# Reading an antibody interface, swap by swap

The target, a putative Se/S carrier protein-like domain-containing protein from a Clostridiales bacterium: MENIIAVFNNRSHTMQFASYLKRMGVRCKTINTPRELSVSCGISAIFPYANLKQAKFILDRYRFSSFVKFYLIYTNGVFKKYQPL

The starting antibody Fv: VH: DVQLQESGPSLVKPSQTLSLTCSVTGDSITNQLWSWIRKFPGNRLEYMGFVDDDGDTDYNPSLKSRISITRDTSKNQYYLDLNSVTTEDTATYYCANLSGGYWGQGTLVTVSA VL: DIVLTQSPATLSVTPGNSVSLSCRASQSVGFLFHWYQQKSHESPRLLIKYIDQSASGIPSRFSGSGSGTDFTLSINSVETEDFGMYFCQQMEDDPFTFGGGTKLEIK

Computed backbone of the complex, before any changes:
Amino acid sequence: MENIIAVFNNRSHTMQFASYLKRMGVRCKTINTPRELSVSCGISAIFPYANLKQAKFILDRYRFSSFVKFYLIYTNGVFKKYQPL
Amino acid sequence: DVQLQESGPSLVKPSQTLSLTCSVTGDSITNQLWSWIRKFPGNRLEYMGFVDDDGDTDYNPSLKSRISITRDTSKNQYYLDLNSVTTEDTATYYCANLSGGYWGQGTLVTVSA
Amino acid sequence: DIVLTQSPATLSVTPGNSVSLSCRASQSVGFLFHWYQQKSHESPRLLIKYIDQSASGIPSRFSGSGSGTDFTLSINSVETEDFGMYFCQQMEDDPFTFGGGTKLEIK
Repeated sequence: MENIIAVFNNRSHTMQFASYLKRMGVRCKTINTPRELSVSCGISAIFPYANLKQAKFILDRYRFSSFVKFYLIYTNGVFKKYQPL
Repeated sequence: DVQLQESGPSLVKPSQTLSLTCSVTGDSITNQLWSWIRKFPGNRLEYMGFVDDDGDTDYNPSLKSRISITRDTSKNQYYLDLNSVTTEDTATYYCANLSGGYWGQGTLVTVSA
Repeated sequence: DIVLTQSPATLSVTPGNSVSLSCRASQSVGFLFHWYQQKSHESPRLLIKYIDQSASGIPSRFSGSGSGTDFTLSINSVETEDFGMYFCQQMEDDPFTFGGGTKLEIK
């Protein structure tokens, strides 16, 4: 099962985005932003790839000025990889 | 298909605790959000609170001092406890998954001396 | 709390005619806004989710529109099974709130 990470530069934007996904019935959690994706300590939203449409719907309807990018998270053997979308 | 069913007493005395059970079939309560809503005489609906996929709760601030929502994942059930009820708590109580639009049948609870 | 005010409180209509039900919010609401139908002795039934998207199994005669503070549920060519209560709901801000309802009844 592949997951998507949504990266924001603003912690409150991450929290609000994750909250909206949960209200849409999406299993969404927050995680520490992987170091590979940001040099600063931050949080990102993680949710299933199957729910990318809902996530894009939220971004289209709400202004999240700190949104950076979606990444697809997958494993290559023992290591996690991140592919920008 | 997801189905929800409320159960519990239909009559509760003032100052007691109202306790209801929601039994869920067709999905796990460890997915999504599971809510309690009540409808007062006169058709006013009030959101009471939910328990989420991690077991965390959110409560309507108007009820926060009196409400508790819990769950038992092994029985796929979640529960409402409303403390110190008065006649103003007389209502039809629904359990619901609001994001999916699934509601139980509702159970009328009357608070009367 | 976001107060949702529905109008009219009662709407009488002859089957076959079209109607619009209004819901006005006390402050701006985003897209987490829904419409429910509730018939006597039944649970609420989700009709329209996210302002304008039909829920599963809902006839195409039901449609939603609006933005900000003003929202409308439209029923084209009302059928006899459509009579009952209609509620709007917001999940934008805590606590979630419902409108006071519009009763759709036969004229």

The target site comprises helical Tyr20, Lys22, Arg23, Met24, Phe57, Arg61 and Tyr62, loop residues Gly25 and Arg27, and strand residue Lys29. Numbering is sequential along each chain, not a standard antibody scheme.

All structures and binding outcomes here are computed, not measured. Each trial alters the baseline, the best design so far.

## Trial 1

What follows from heavy-chain Q32N + G100F? Gln32 touches target Gly25 and hydrogen-bonds to its backbone; Gly100 has no stable contact.

Prediction: The variant is a better predicted binder and becomes the baseline. Asn32 bonds to target Lys22's backbone, Phe100 covers Gly25, and heavy-chain Ser99 gains contacts with Lys22 and Arg23. Covering exposed glycine may help, but neither swap is isolated.

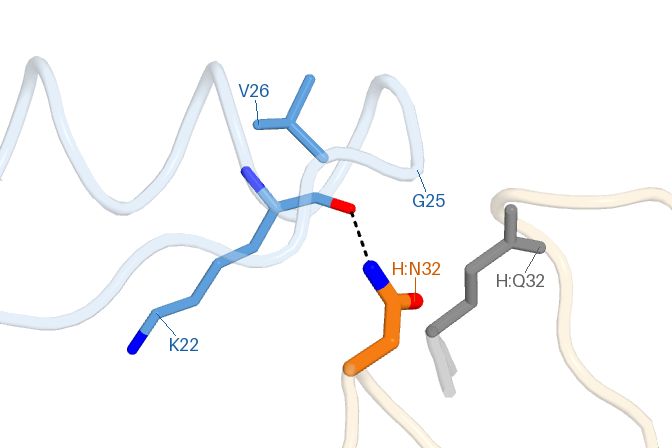
Heavy-chain Q32N near target Lys22, Gly25 and Val26, with the old side chain gray, the new orange and the target blue. Throughout, dashed lines are the polar contacts of just the one model drawn; the discussion ignores those that don't recur across predictions.

## Trial 2

How does heavy-chain L33W + light-chain F31I + F96Q fare? Leu33 touches target Lys22 and Arg23; Phe31 meets Met24, Phe57, Arg61 and Tyr62; Phe96 lies against Arg23.

Prediction: This is a far poorer predicted binder. It cannot be placed reliably, so contacts offer no explanation.

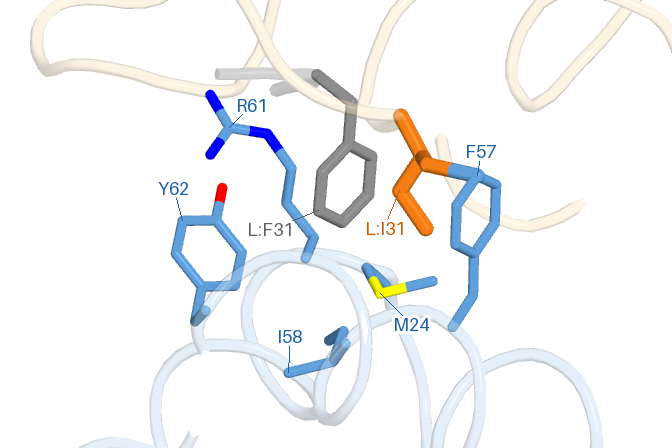
Light-chain F31I near target Met24, Phe57, Ile58, Arg61 and Tyr62.

## Trial 3

What about heavy-chain S99A + light-chain G30V? Ser99 bonds to the backbone of target Lys22 and Arg23 and rests against Arg23; Gly30 grazes Tyr62.

Prediction: A better predicted binder results, and both swaps stay. Ala99 keeps only the Arg23 packing. Val30 reaches target Arg61 and Tyr62, while light-chain Phe31 leaves Arg61. Added nonpolar contact may outweigh the lost hydrogen bonds.

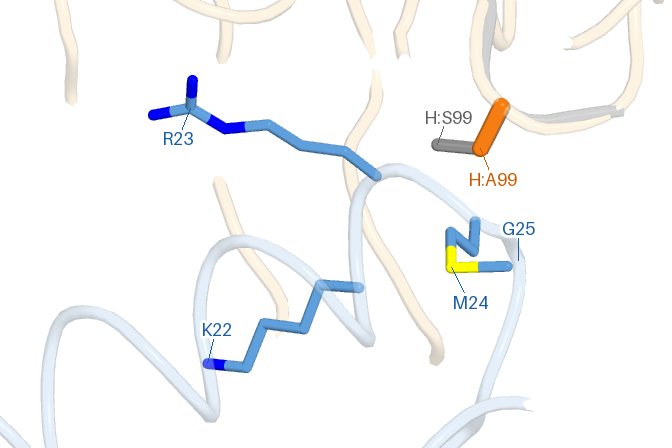
Heavy-chain S99A near target Lys22, Arg23, Met24 and Gly25.

## Trial 4

What does light-chain L32I do? This CDR-L1 leucine rests against target Tyr20 and Arg23.

Prediction: It yields a poorer predicted binder. Isoleucine touches the same residues, so contacts do not explain the drop; branching nearer the backbone may fit less well.

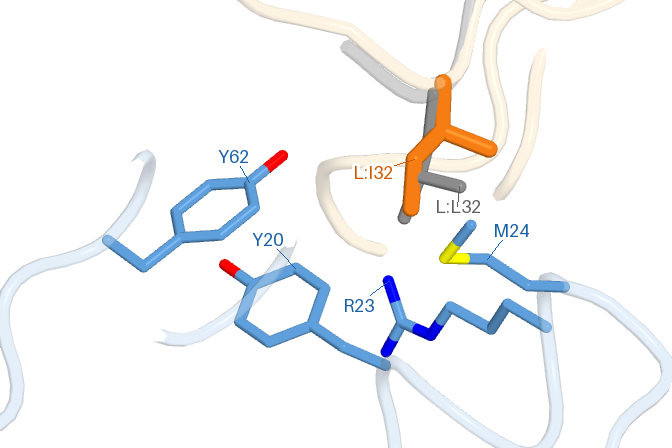
Light-chain L32I near target Tyr20, Arg23, Met24 and Tyr62.

## Trial 5

How does heavy-chain L33F + A99T + light-chain F31A compare? Leu33 touches target Lys22 and Arg23, Ala99 touches Arg23, and Phe31 meets Met24 and Phe57.

Prediction: The combination is a better predicted binder and is carried forward. Phe33 meets target Arg23 and Thr99 meets Met24. Ala31 touches Phe57, Arg61 and Tyr62 and makes a backbone hydrogen bond with Tyr62, while light-chain Tyr50 loses its bond to Met24. Alanine may let CDR-L1 approach more closely, though no swap earns sole credit.

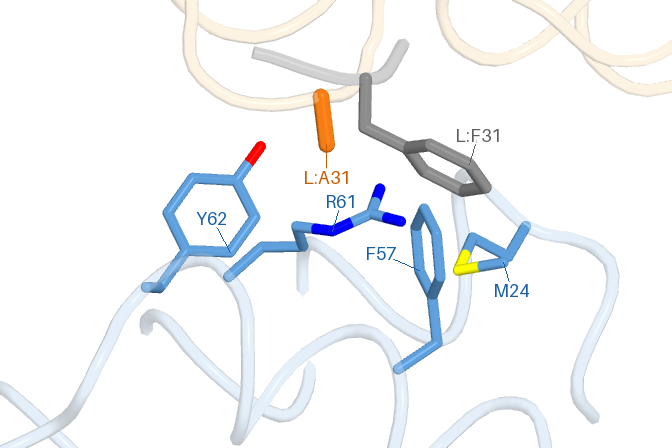
Light-chain F31A near target Met24, Phe57, Arg61 and Tyr62.

## Trial 6

What comes of heavy-chain N31Q + light-chain D94E? Asn31 touches and hydrogen-bonds to target Arg27; Asp94 forms a salt bridge with Arg23.

Prediction: Predicted binding is about the same, so the baseline stands. Gln31 keeps contact without the bond, and Glu94 preserves the bridge, suggesting either acid serves.

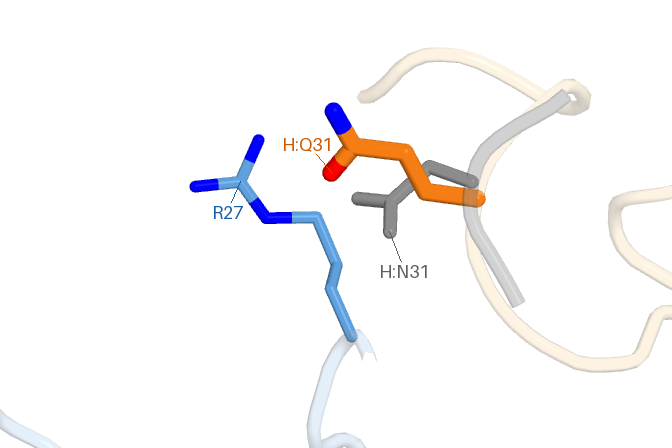
Heavy-chain N31Q beside target Arg27.

## Trial 7

What happens with light-chain L32G + E92D? Leu32 touches target Tyr20 and Arg23. Glu92 meets Tyr20 and Tyr62, hydrogen-bonding to Tyr62 and, through backbone, Arg23.

Prediction: The pair gives a poorer predicted binder. Gly32 makes a backbone bond with target Tyr62; Asp92 keeps Tyr62 but trades the Arg23 bond for Tyr20. Heavy-chain Thr99 and light-chain Tyr50 gain Arg23 contacts, which apparently cannot replace the lost packing.

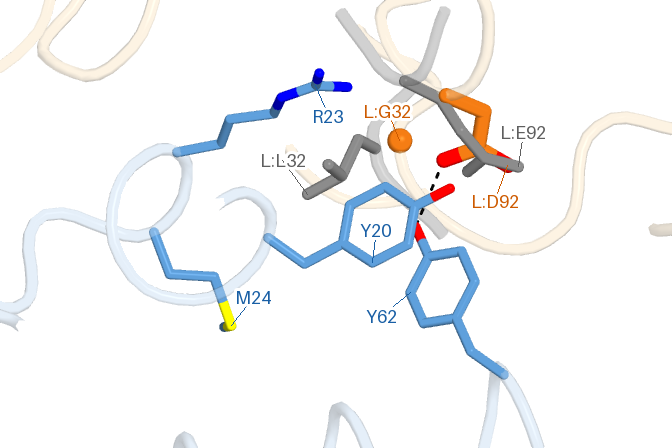
Light-chain L32G + E92D near target Tyr20, Arg23, Met24 and Tyr62.

## Trial 8

How about heavy-chain N31T + light-chain Q53M + D93Q? Asn31 bonds to target Arg27, while Gln53 brushes Phe57 and Asp93 brushes Arg23.

Prediction: This is a comparable predicted binder and is not adopted. Met53 settles against target Phe57; Thr31 only skims Arg27, and Gln93 Arg23. These positions may be peripheral, or their effects may cancel.

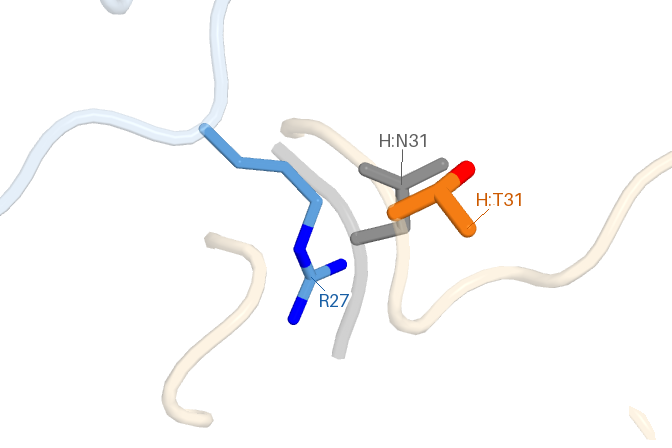
Heavy-chain N31T beside target Arg27.

## Trial 9

What does light-chain L32G + D94G + F96Y bring? All three original residues contact target Arg23, Asp94 by a salt bridge; Leu32 also touches Tyr20.

Prediction: A far poorer predicted binder emerges, with no dependable pose. Removing both packing and countercharge around the arginine is a plausible cause.

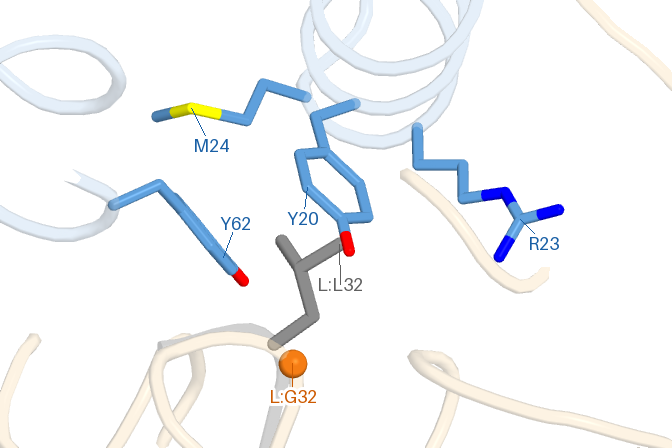
Light-chain L32G overlaid on the baseline pose, near target Tyr20, Arg23, Met24 and Tyr62.

## Trial 10

Where does light-chain A31K + L32W lead? Ala31 sits against target Phe57, Arg61 and Tyr62; Leu32 against Tyr20 and Arg23.

Prediction: The design is a far poorer predicted binder. Trp32 adds target Met24, Ile58 and Tyr62, and light-chain Tyr50 bonds to Arg23's backbone. However, Lys31 retains only Phe57, and heavy-chain Thr99 loses Met24. Crowding, or positive charge near Arg61, may be responsible.

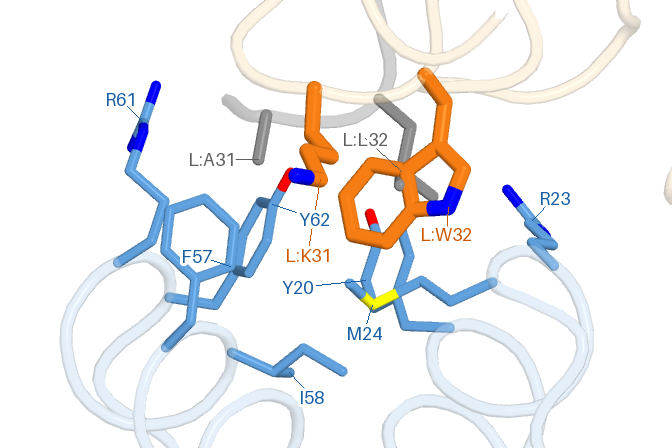
Light-chain A31K + L32W near target Tyr20, Arg23, Met24, Phe57, Arg61 and Tyr62.

## Trial 11

What is the effect of light-chain L32N + F96D? Both original residues flank target Arg23, and Leu32 also meets Tyr20.

Prediction: The result is a far poorer predicted binder whose placement is uncertain. Arginine's hydrocarbon stem and flat head may need nonpolar neighbors more than another acid.

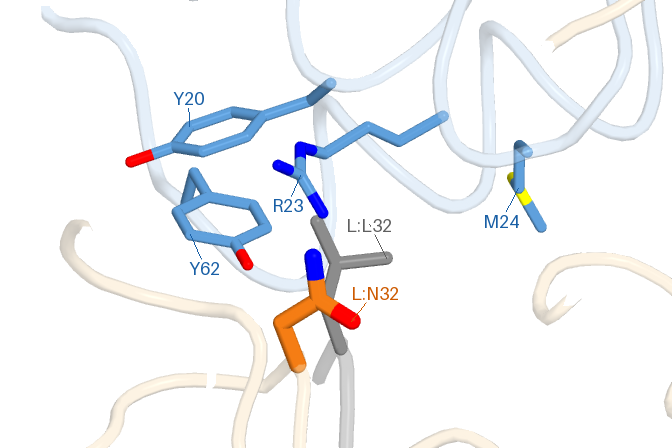
Light-chain L32N near target Tyr20, Arg23, Met24 and Tyr62.

## Trial 12

How does heavy-chain F33V + light-chain A31E perform? Phe33 touches target Arg23; Ala31 meets Phe57, Arg61 and Tyr62.

Prediction: It is a far poorer predicted binder, without a trustworthy pose. Valine may fall short of the target, or glutamate may be costly to bury beside aromatic rings.

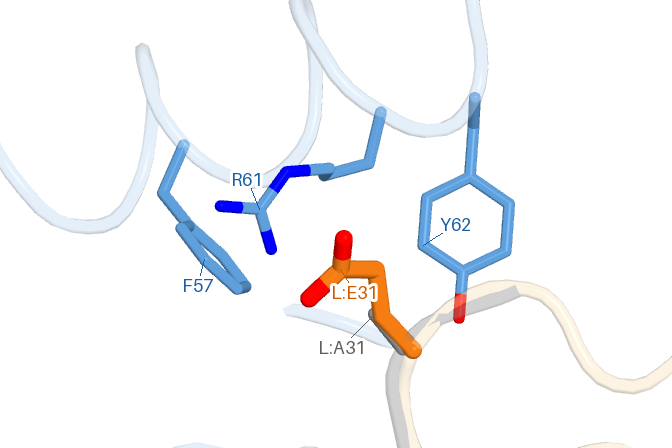
Light-chain A31E overlaid on the baseline pose, near target Phe57, Arg61 and Tyr62.

## Trial 13

What about heavy-chain N31V + light-chain A31L + L32R? Asn31 bonds to target Arg27, Ala31 adjoins Phe57, Arg61 and Tyr62, and Leu32 meets Tyr20 and Arg23.

Prediction: These swaps make a far poorer predicted binder, and no clear binding arrangement appears. Arg32 could repel target Arg23, though the other swaps may contribute.

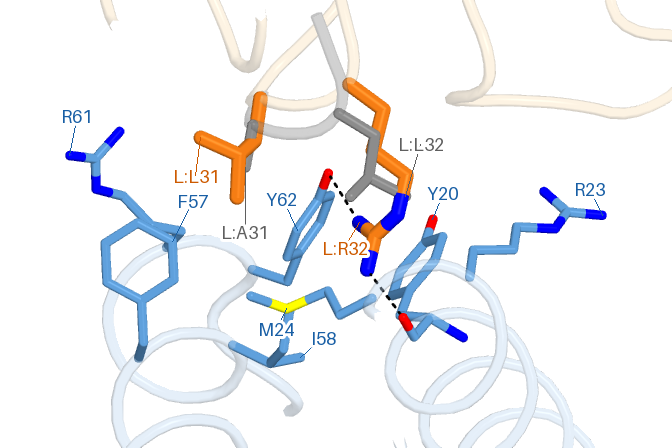
Light-chain A31L + L32R near target Tyr20, Arg23, Met24, Phe57, Arg61 and Tyr62.

## Trial 14

What follows from heavy-chain D54W + light-chain A31W + M91E? Asp54 pairs with target Lys29, Ala31 touches Phe57, Arg61 and Tyr62, and Met91 makes a backbone bond with Arg23.

Prediction: The variant is a far poorer predicted binder with an unresolved pose. A lost salt bridge, added bulk or buried charge could each be responsible.

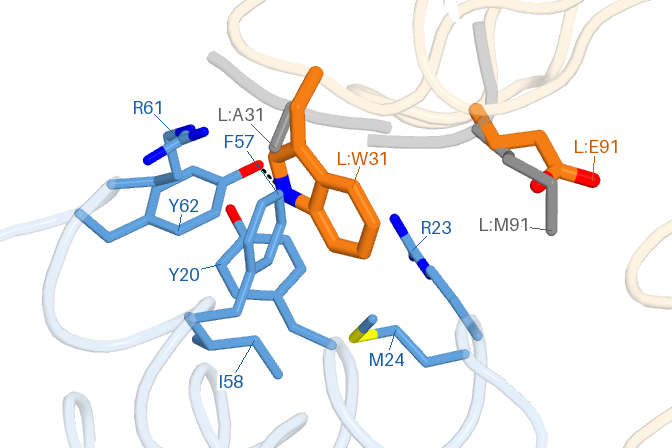
Light-chain A31W + M91E near target Tyr20, Arg23, Met24, Phe57, Arg61 and Tyr62.

## Trial 15

How does heavy-chain F33H + F100M compare? Phe33 lies against target Arg23, and Phe100 against Gly25.

Prediction: Predicted binding hardly changes, and the baseline remains. His33 touches target Lys22 and bonds to its backbone, while Met100 makes no lasting contact. Heavy-chain Asn32 and Thr99 take over Gly25, with Thr99 also reaching Arg23, which may compensate.

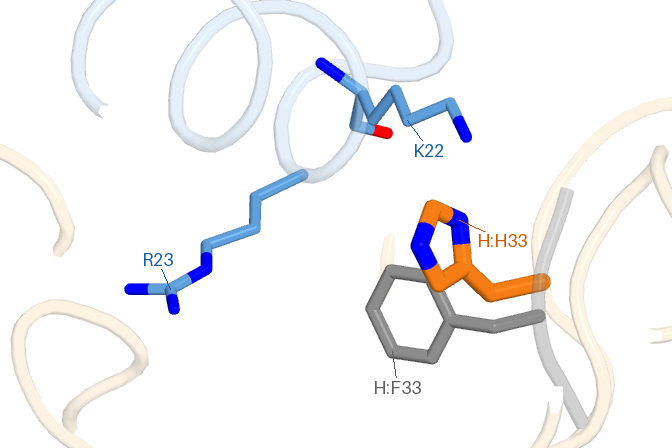
Heavy-chain F33H near target Lys22 and Arg23.

## Trial 16

What comes of light-chain L32Y + E92Y + D94E? Leu32 touches target Tyr20 and Arg23, Glu92 engages Tyr20, Arg23 and Tyr62, and Asp94 pairs with Arg23.

Prediction: This set gives a far poorer predicted binder in a shifted pose. Tyr32 adds target Met24, Tyr62 and a bond to Tyr20's backbone; Glu94 keeps the bridge. Tyr92 loses the Tyr62 hydrogen bond, light-chain Ala31 leaves Arg61 and Tyr62, and heavy-chain Thr99 leaves Met24. The new rings probably displace CDR-L1.

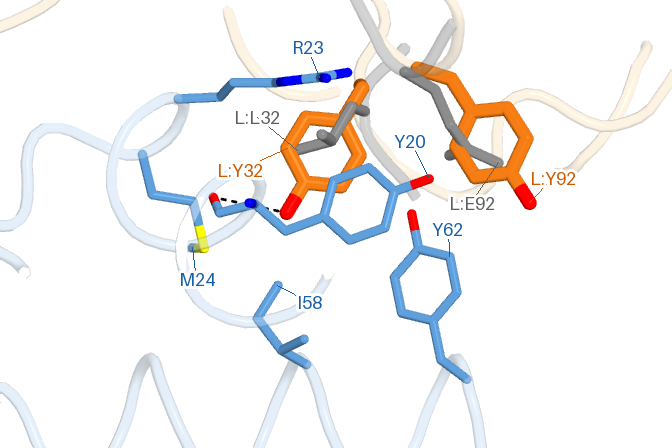
Light-chain L32Y + E92Y near target Tyr20, Arg23, Met24, Ile58 and Tyr62.

## Trial 17

What does light-chain V29I do? Val29, in CDR-L1, has no persistent target contact.

Prediction: It produces a poorer predicted binder. Ile29 also stays off the target, so any effect is presumably indirect, perhaps through loop shape.

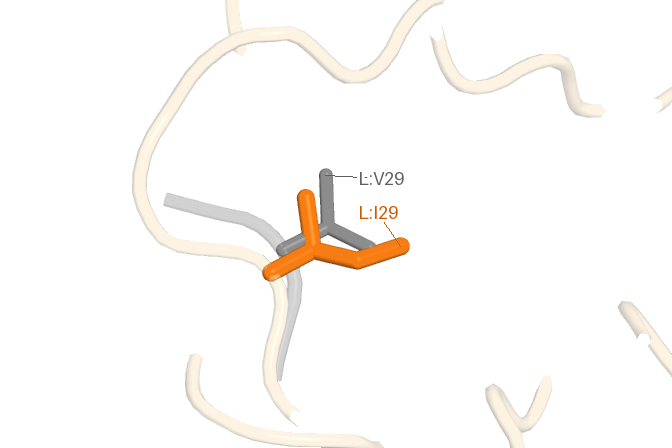
Light-chain V29I, with no target residue close enough to draw.

## Trial 18

What happens with heavy-chain T99A? This CDR-H3 threonine rests against target Met24.

Prediction: The swap gives a better predicted binder and is kept. Ala99 only brushes target Arg23, Met24 and Gly25, and heavy-chain Asn31 loses its Arg27 bond. Contacts do not explain the gain; a small nonpolar residue may simply fit more easily. Trial 5 therefore probably improved despite its threonine.

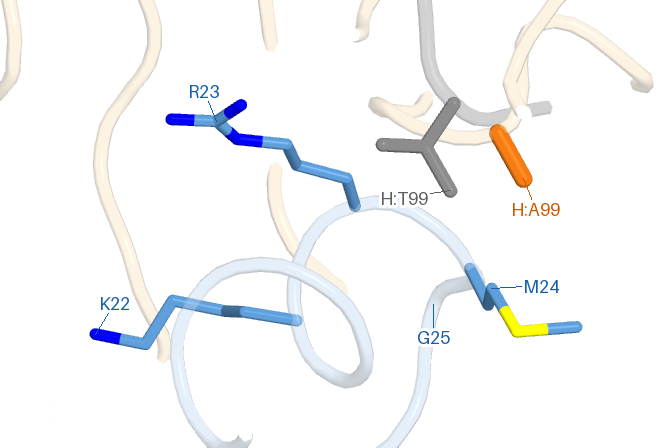
Heavy-chain T99A near target Lys22, Arg23, Met24 and Gly25.

## What this target wants

The best design overall: VH: DVQLQESGPSLVKPSQTLSLTCSVTGDSITNNFWSWIRKFPGNRLEYMGFVDDDGDTDYNPSLKSRISITRDTSKNQYYLDLNSVTTEDTATYYCANLAFGYWGQGTLVTVSA VL: DIVLTQSPATLSVTPGNSVSLSCRASQSVVALFHWYQQKSHESPRLLIKYIDQSASGIPSRFSGSGSGTDFTLSINSVETEDFGMYFCQQMEDDPFTFGGGTKLEIK

It carries heavy-chain Q32N + L33F + S99A + G100F and light-chain G30V + F31A. It is a far better predicted binder than the start, with a confidently modelled interface.

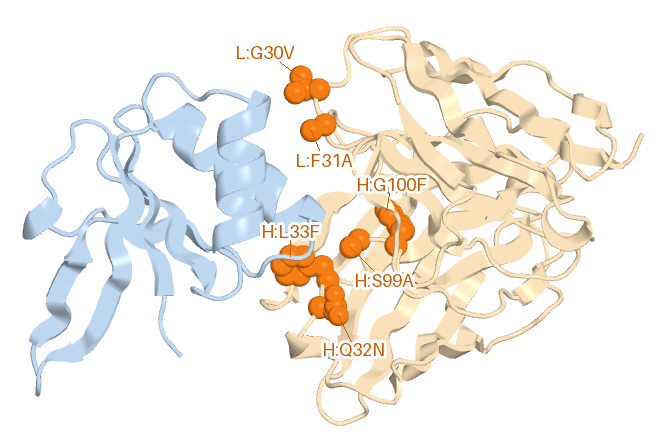
The final complex, with the target pale blue, the binder pale orange and side chains differing from the start as orange spheres.

The predictions favor enclosing target Arg23 with nonpolar light-chain Leu32, Met91 and Phe96, backbone hydrogen bonds from positions 91 and 92, and an acid at 94. Light-chain Val30 and Ala31 suit the target's Phe57, Arg61 and Tyr62 patch, supported by light-chain Glu92 bonding to Tyr62 and Tyr50 covering Met24 and Phe57.

On the heavy chain, the favored design sets Phe33 against target Lys22, pairs Asp53 and Asp54 with Lys29, and keeps position 99 small. Positions 31 and 100 appear more tolerant.

The predictions argue against replacing light-chain Leu32, even with isoleucine, or enlarging Val29. Changes to light-chain Ala31 or Phe96 also accompany large predicted losses, although always alongside other swaps. Close fit appears to matter more than added bulk.